We start with a 63-residue minibinder set against a flavin-nucleotide-binding protein from Nitrososphaerota. Every structure and binding effect described here is computed, not measured.

Target sequence: MHSHPLGEKLENIKRNSNVGFEVDRHICFLPSYYFHPTDASQADTLYISVVMKGNAVIVEDTEEKAEALNMLMDKYQTEGEYESLDSHMSSVHEVTVIKVVPKEMRGKYKIGQHWAPAYRLKMAKKILGRERNEQAKVILEIMGIEILSDGNLKIREEPVI

Starting design: RRVRRDRIVENDGDGTSVQFDPEGVEFYLVETGDPILLAVFKAADDADAIDLDAFDASVRLFS

Here is the predicted structure of the unmutated complex.
Amino acid sequence: MHSHPLGEKLENIKRNSNVGFEVDRHICFLPSYYFHPTDASQADTLYISVVMKGNAVIVEDTEEKAEALNMLMDKYQTEGEYESLDSHMSSVHEVTVIKVVPKEMRGKYKIGQHWAPAYRLKMAKKILGRERNEQAKVILEIMGIEILSDGNLKIREEPVI
Amino acid sequence: RRVRRDRIVENDGDGTSVQFDPEGVEFYLVETGDPILLAVFKAADDADAIDLDAFDASVRLFS
């Protein structure tokens, strides 16, 4: 897949529209010293993964292509101003957009739910001490952990995606 | 954009598995460079659903 030209991927989709697709969200690296003073094999991660199976089609409608491209801009460029893309632009006509309609979606997550509450809070304190404040807030929110006004940590809810 | 959780969570030791309801979910894969594909999601909003827009795509096409 990674070494094949896009043209071959497009021809494969035309012949067989059944595809699988995976997205991942890395939440946090957990250094080995959270768990053991010297054993590097103890390093770990928190994550969410979603695997999908469904049908792929090549988008021909240029209005739909423009919509997809504007969604891409919204996702990756949150700063600055730009003129929204529309169906008349040559750049929209020239880009390849593939639409996948999933028939099934499964997820797997490890966001601290596998730890007993006391241990989970212990790990959350280590995360708060290592990560930048804004990142740590997001990580703890995903874990269902509240930072109280006095700086103490409390489990607000069990972490479920 | 969010996807509704469809059925109960199953633990398997180091992680928890969940089945999502794919109704109303669409993905767009867009080529923005050679050979890079980027993914964006179109789904109905749901208060209990996972936010797929927060994900970076690792595109793997299965046969």

The binder sits with its strands paired to the target's through backbone hydrogen bonds: strand 2 with target Gly107 and Tyr109, strand 3 with Ile98 and Val100, and strand 5 with Gly20. Hydrophobic binder side chains gather around target Phe21 and along the helix bearing Met71 and Leu72. This design is our first running best, and each step is made from, and compared with, the running best of the moment.

## Step 1: Entering strand 2

Gly15Ser and Thr16Ser leave predicted binding about the same, so neither is carried forward. Ser16 preserves threonine's hydrogen bonds to target Tyr109 and Gln113, suggesting that the methyl group is dispensable. Ser15 leans on target Lys108, which loses its salt bridge to binder Asp12.

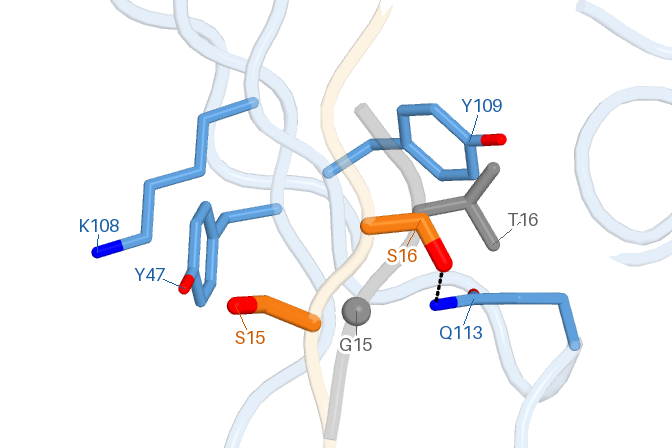
Gly15Ser and Thr16Ser, with old side chains gray and new ones orange, beside target Lys108, Tyr109 and Gln113 in blue. Each close-up shows one of several predicted models, with close polar atoms joined by dashes; the text counts only contacts that most of the models share.

## Step 2: Positions 20 and 26

Phe20Met with Glu26Pro is predicted to weaken binding. In its loop, Met20 holds on to target Met105 and reaches Val50, but gives up the ring's contacts with Arg106 and Ile161. Pro26 touches target Lys99, though proline lacks an amide hydrogen and often suits strands poorly. Either mutation could be responsible.

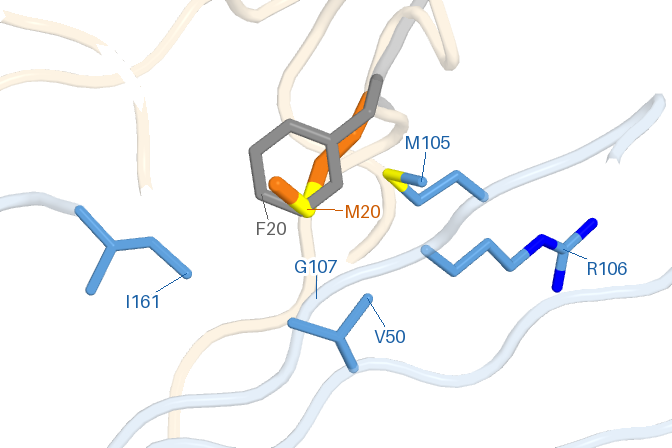
Phe20Met among target Val50, Met105, Arg106 and Ile161.

## Step 3: Position 32

Thr32Ile is computed to be roughly neutral and is set aside. This strand 3 position had no stable partner, and now meets target Leu72. An added hydrophobic contact, we see, need not improve the prediction.

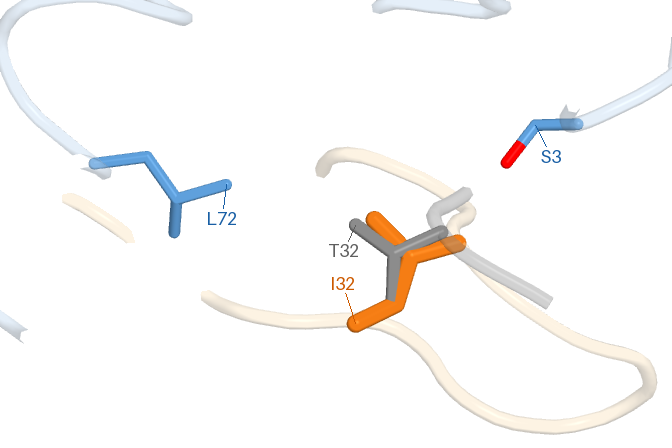
Thr32Ile near target Ser3 and Leu72.

## Step 4: Positions 27, 56 and 57

Together, Phe27Val, Asp56Thr and Ala57Asp are expected to enhance affinity, and they join the running best. On strand 3, Val27 keeps the backbone bond to target Val100 and the contact with Phe21, while letting go of Met52, Pro102 and Met105. Thr56 trades a backbone bond to target Asp24 for packing against Tyr76. Asp57 lies against target Arg25 and hydrogen-bonds to the His26 backbone. Valine's preference for strands may help, as may an acid near arginine, but we cannot divide the credit.

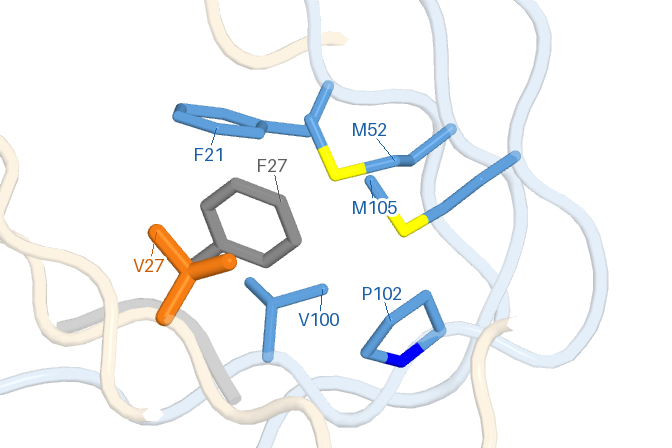
Phe27Val with target Phe21, Met52, Val100, Pro102 and Met105.

## Step 5: Strands 3 and 4

With Leu29Asn, Leu38Phe and Val40Ser, the design is a far poorer predicted binder. It cannot be placed reliably, so we have only the old contacts. Leu29 lay against target Phe21 and Ile98, Leu38 against Tyr76, and Val40 against Met71, Leu72 and Lys75. Putting polar groups on these largely greasy surfaces is a plausible cause.

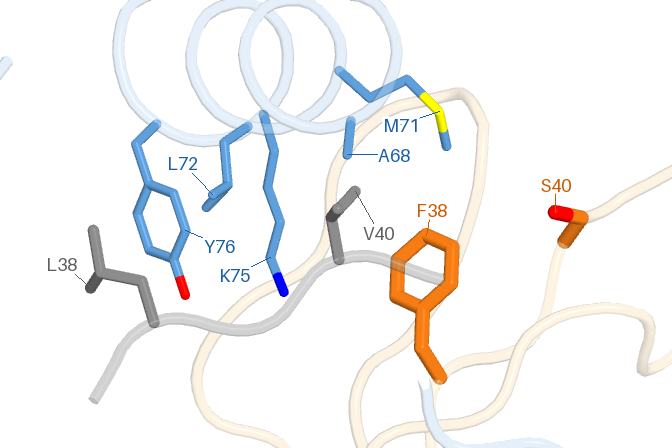
Val40Ser and Leu38Phe, laid onto the earlier design's pose, beside target Met71, Leu72, Lys75 and Tyr76.

## Step 6: Positions 13 and 16

Gly13Asn and Thr16Ser make little difference to predicted affinity, and the running best stands. Loop position 13 finds no lasting partner either way, while Ser16 again reproduces threonine's contacts with target Tyr109 and Gln113.

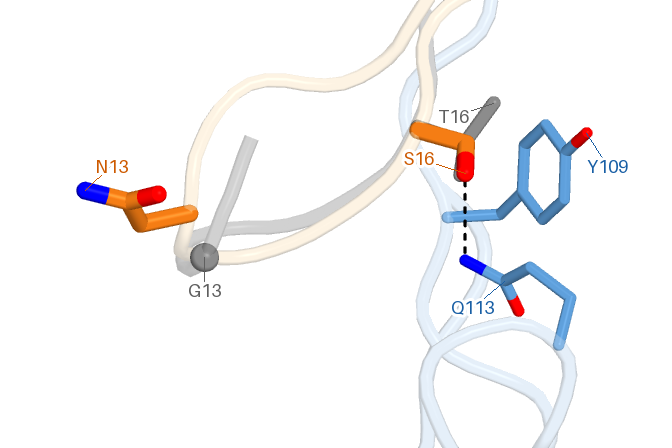
Gly13Asn and Thr16Ser with target Tyr109 and Gln113.

## Step 7: Positions 28 and 54

Next come Tyr28Phe and Ala54His, computed to be about neutral and not retained. Phe28 loses the hydrogen bond to target Glu64 and the contact with Val59, yet its ring still rests against Glu64, Ala68, Val97 and Lys99. His54 adds a backbone hydrogen bond to target Arg25. Unless these effects cancel, the tyrosine hydroxyl seems to matter little.

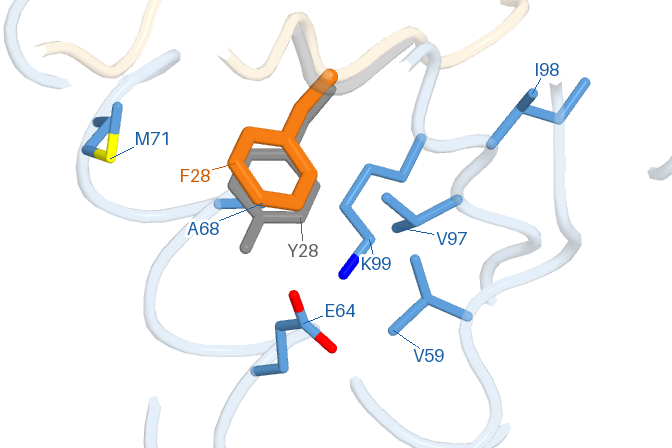
Tyr28Phe among target Val59, Glu64, Ala68, Val97 and Lys99.

## Step 8: Strands 3 and 5

Predicted binding holds level with Glu31Thr and Leu61Ile, so we keep neither. Thr31 stays against target Leu6 and pairs with the Thr96 backbone. Ile61 keeps target Val19 but exchanges Phe21 for Lys9. Both sites appear to accept a branched, strand-friendly residue.

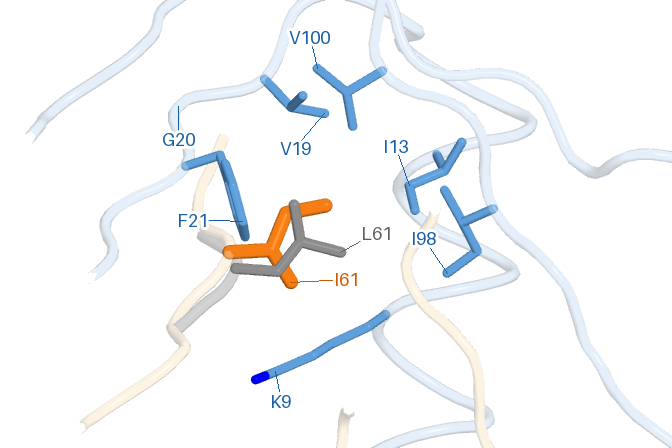
Leu61Ile near target Lys9, Val19 and Phe21.

## Step 9: Positions 27, 42 and 62

Val27Trp, Lys42Phe and Phe62Thr are predicted to weaken binding sharply, and no trustworthy pose emerges. Previously, Val27 and Phe62 both touched target Phe21, and Lys42 formed a salt bridge with target Glu67. Tryptophan may crowd the interface, phenylalanine cannot pair with a charge in that way, and threonine covers less than a ring, but these explanations remain guesses.

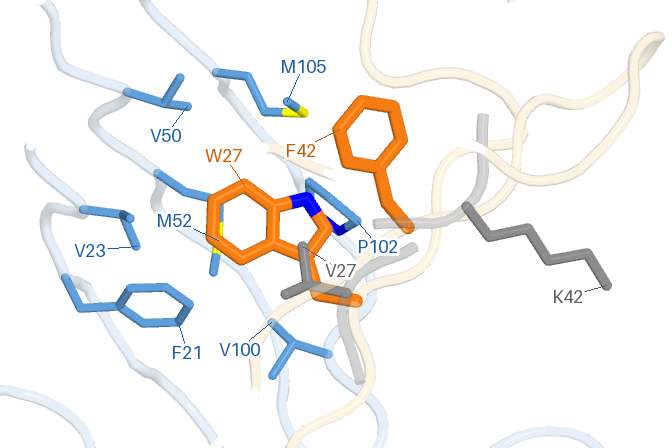
Val27Trp and Lys42Phe, with target Phe21, Met52, Val100 and Met105.

## Step 10: Positions 41 and 62

The pair Phe41Thr and Phe62Lys is computed to be unfavorable. On strand 4, Phe41 covered target Phe21, Val23 and Met52, whereas threonine touches Met71 instead. On strand 5, Lys62 retains the backbone bond to target Gly20 and gains a salt bridge with Glu22, but also leaves Phe21. The charge pair apparently cannot repay the lost aromatic packing.

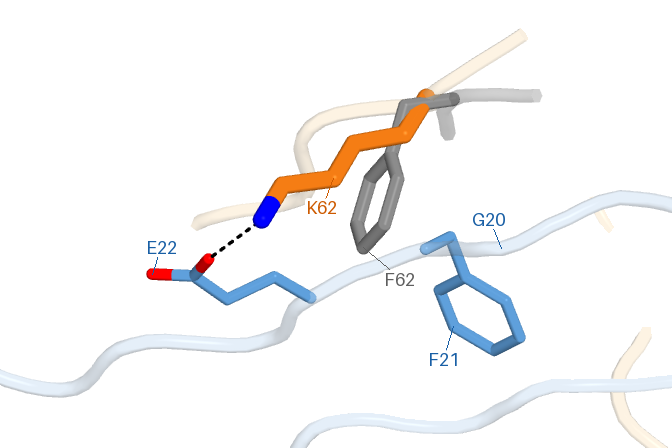
Phe62Lys beside target Gly20, Phe21 and Glu22.

## Step 11: Positions 20 and 38

Phe20Val plus Leu38Phe gives a poorer predicted binder. Val20 keeps target Met105 but loses Arg106 and Ile161, just as methionine did. Phe38 stays on target Tyr76 and adds Leu72. Suspicion therefore falls on the missing ring at 20, although it has not been removed on its own.

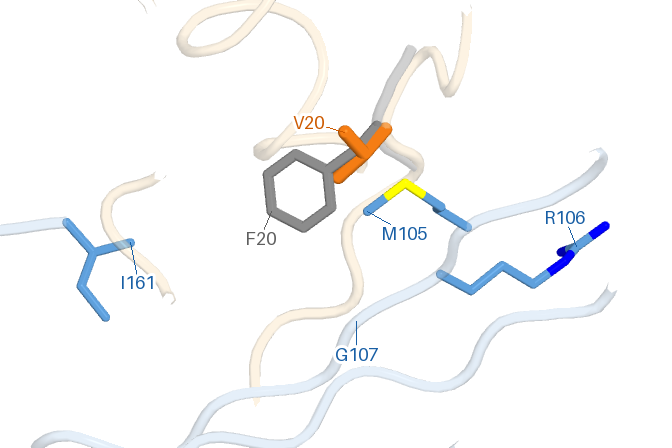
Phe20Val with target Met105, Arg106 and Ile161.

## Step 12: Position 55

Phe55Leu alone is predicted to strengthen binding and enters the running best. The loop's phenylalanine lay against target Val23, Asp24, Arg25, Ile48 and Val50. Leucine keeps Ile48 and turns to Val160 and Ile161 at the target's tail, while binder Asp53 gains a salt bridge with target Lys75. Perhaps a smaller hydrophobic residue lets this loop settle more comfortably.

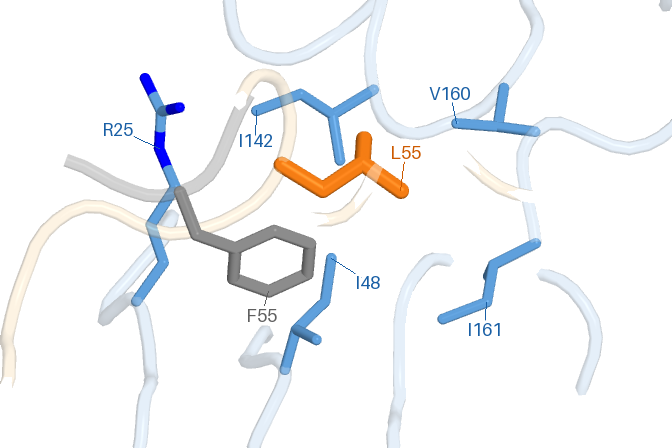
Phe55Leu, with the old binder laid onto the new pose, near target Arg25, Ile48, Val160 and Ile161.

## Step 13: Positions 27 and 39

Val27Leu and Ala39Lys are expected to reduce affinity greatly. Leu27 preserves valine's contacts and adds packing against target Val100. On strand 4, Ala39 touched target Phe21 and made backbone hydrogen bonds to Lys75 and Tyr76; lysine loses these and merely grazes the helix. A long, positive side chain near target Lys75 looks the likelier problem, though leucine may contribute.

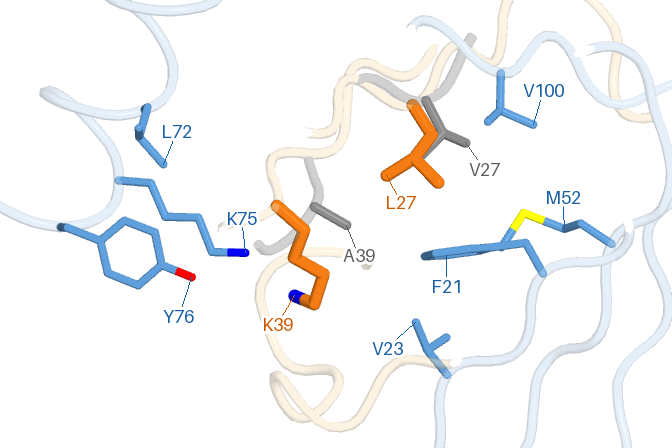
Val27Leu and Ala39Lys among target Phe21, Lys75, Tyr76 and Val100.

## Step 14: Strands 2 and 4

Thr16Ser with Leu37Val makes a better predicted binder, our new running best. Ser16 maintains the bonds to target Tyr109 and Gln113, and position 37 has no persistent target contact before or after. Elsewhere, binder Asp14 gains a salt bridge with target Lys110 but approaches the like-charged Asp44. Serine's earlier neutral showings point tentatively to Val37, perhaps through strand stability, but the contacts do not explain the gain.

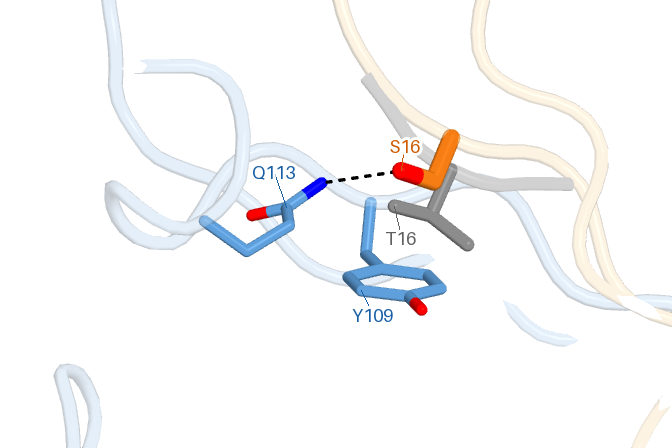
Thr16Ser beside target Tyr109 and Gln113.

## Step 15: Position 28

By itself, Tyr28Val is computed to be strongly unfavorable. Tyrosine reached from strand 3 across target Val59, Glu64, Ala68, Met71, Val97 and Lys99, whereas valine reaches only Ala68. Since phenylalanine was tolerated, we infer that what matters is a ring spanning the target's helix and strand.

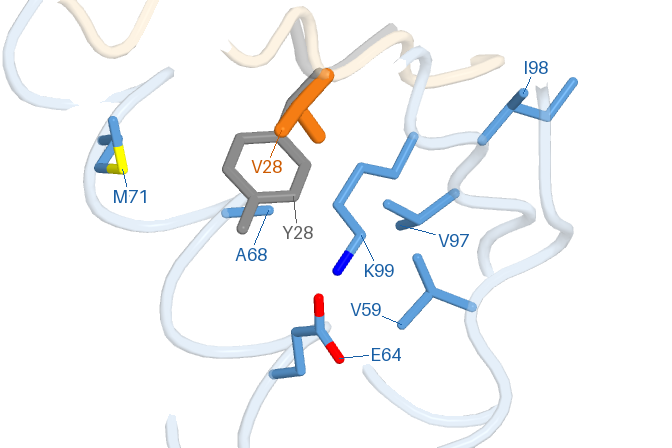
Tyr28Val among target Val59, Glu64, Ala68, Met71, Val97 and Lys99.

## Step 16: Strands 1 and 5

Glu10Arg, Ser58His and Phe62Arg are predicted to weaken binding. Position 10 remains without a regular partner, and His58 keeps serine's contacts with target Asp24. Arg62 keeps its backbone bond and forms a salt bridge with target Glu22, but no longer packs against Gly20 or Phe21. As with lysine, charge seems a poor substitute for this ring.

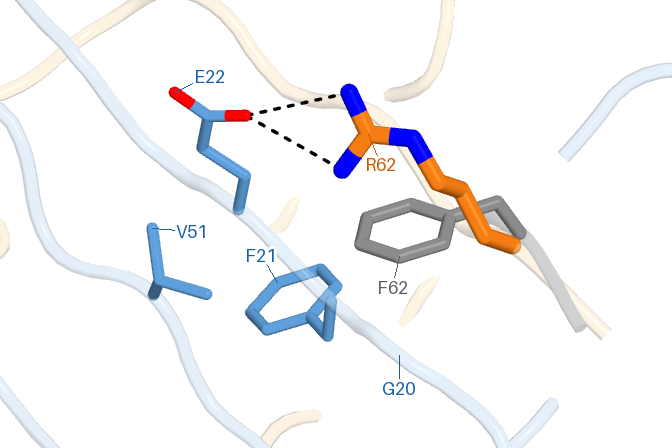
Phe62Arg with target Gly20, Phe21 and Glu22.

## Step 17: Positions 15 and 49

Expected affinity is essentially unchanged by the loop mutations Gly15Ser and Ala49Ser, and both are left behind. Where glycine only brushed the surface, Ser15 hydrogen-bonds to target Tyr47 and touches Lys108. Position 49 stays unengaged. The new polar bond may simply replace one to water.

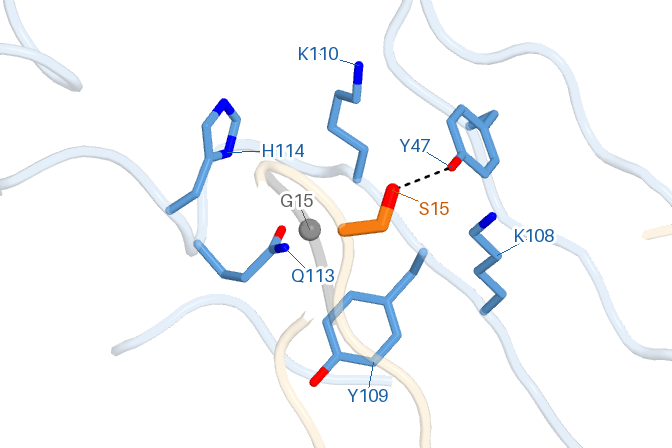
Gly15Ser near target Tyr47, Lys108 and Lys110.

## Step 18: The loop before strand 5

Combining Leu52Arg, Asp53Trp and Thr56Trp is expected to reduce affinity. Arg52 abandons leucine's contact with target Val50, and Trp53 swaps the salt bridge with target Lys75 for packing on Ile142. Trp56 extends beyond target Val23 and Asp24 to Arg25, Ile48 and Val50, the patch binder Phe55 once covered. The lost contacts, the added bulk, or both may be to blame.

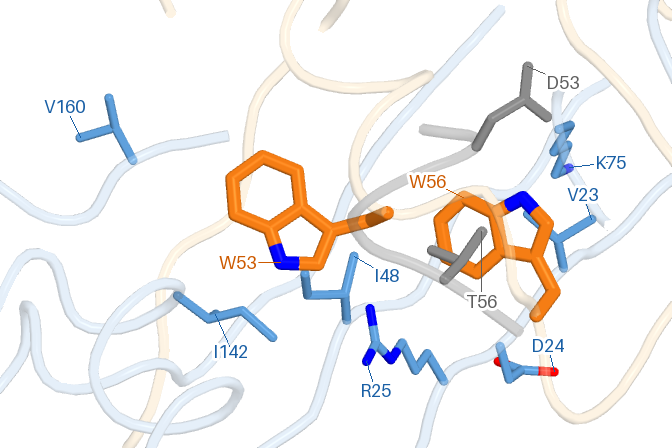
Asp53Trp and Thr56Trp among target Val23, Arg25, Ile48, Lys75 and Ile142.

## Step 19: Positions 14, 40 and 63

Asp14Gly, Val40Gly and Ser63Val yield a poorer predicted binder. Gly14 escapes target Asp44 and makes a backbone bond to His114, but forfeits the Lys110 salt bridge. The terminal Val63 gains contacts with target Asn12 and Ile13. Gly40 all but loses valine's hold on target Met71, Leu72 and Lys75, a plausible cause that echoes step 5.

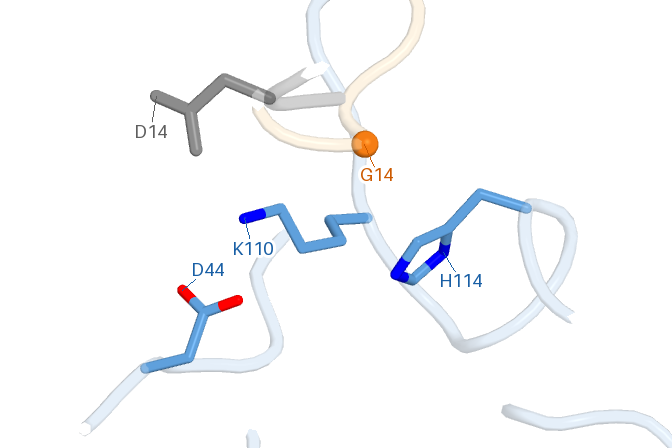
Asp14Gly with target Asp44, Lys110 and His114.

## What this target wants

The overall best is the design from step 14. It carries Thr16Ser, Phe27Val, Leu37Val, Phe55Leu, Asp56Thr and Ala57Asp, and is a far better predicted binder than the start.

Final design: RRVRRDRIVENDGDGSSVQFDPEGVEVYLVETGDPIVLAVFKAADDADAIDLDALTDSVRLFS

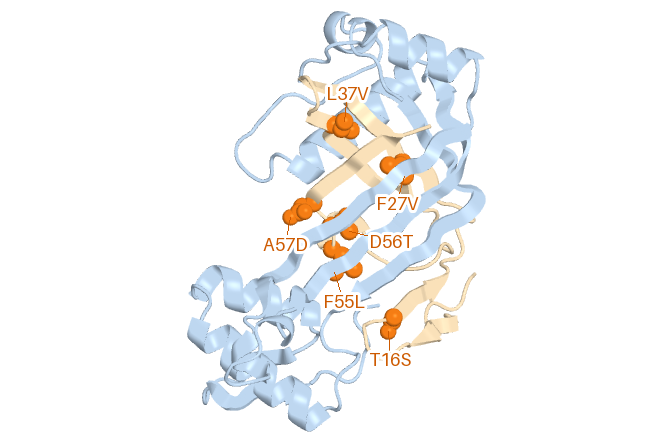
The whole final complex, with the target pale blue, the binder pale orange and side chains that differ from the start as orange spheres.

The predictions favor a binder that pairs strands 2, 3 and 5 with the target's backbone and backs them with well-fitted hydrophobic side chains. The clearest lessons come from single mutations: position 28 wants an aromatic ring between the target's helix and strand, and loop position 55 prefers leucine to phenylalanine.

The rest is inferred from grouped mutations. Around target Phe21, the predictions favor a compact Val27, a hydrophobic Leu29, and rings at 41 and 62. They also favor Phe20 against target Met105 and Ile161, and a small Ala39 and nonpolar Val40 along the target helix. Thr56 and Asp57 suit the region around target Asp24 and Arg25, Val37 may help indirectly, and position 16 takes serine or threonine.

They argue against polar or missing side chains at the hydrophobic sites, lysine at 39, crowding the loop before strand 5, and trading the ring at 62 for a salt bridge. Against this target, modelled binding seems to depend more on how each side chain fits than on how much it touches.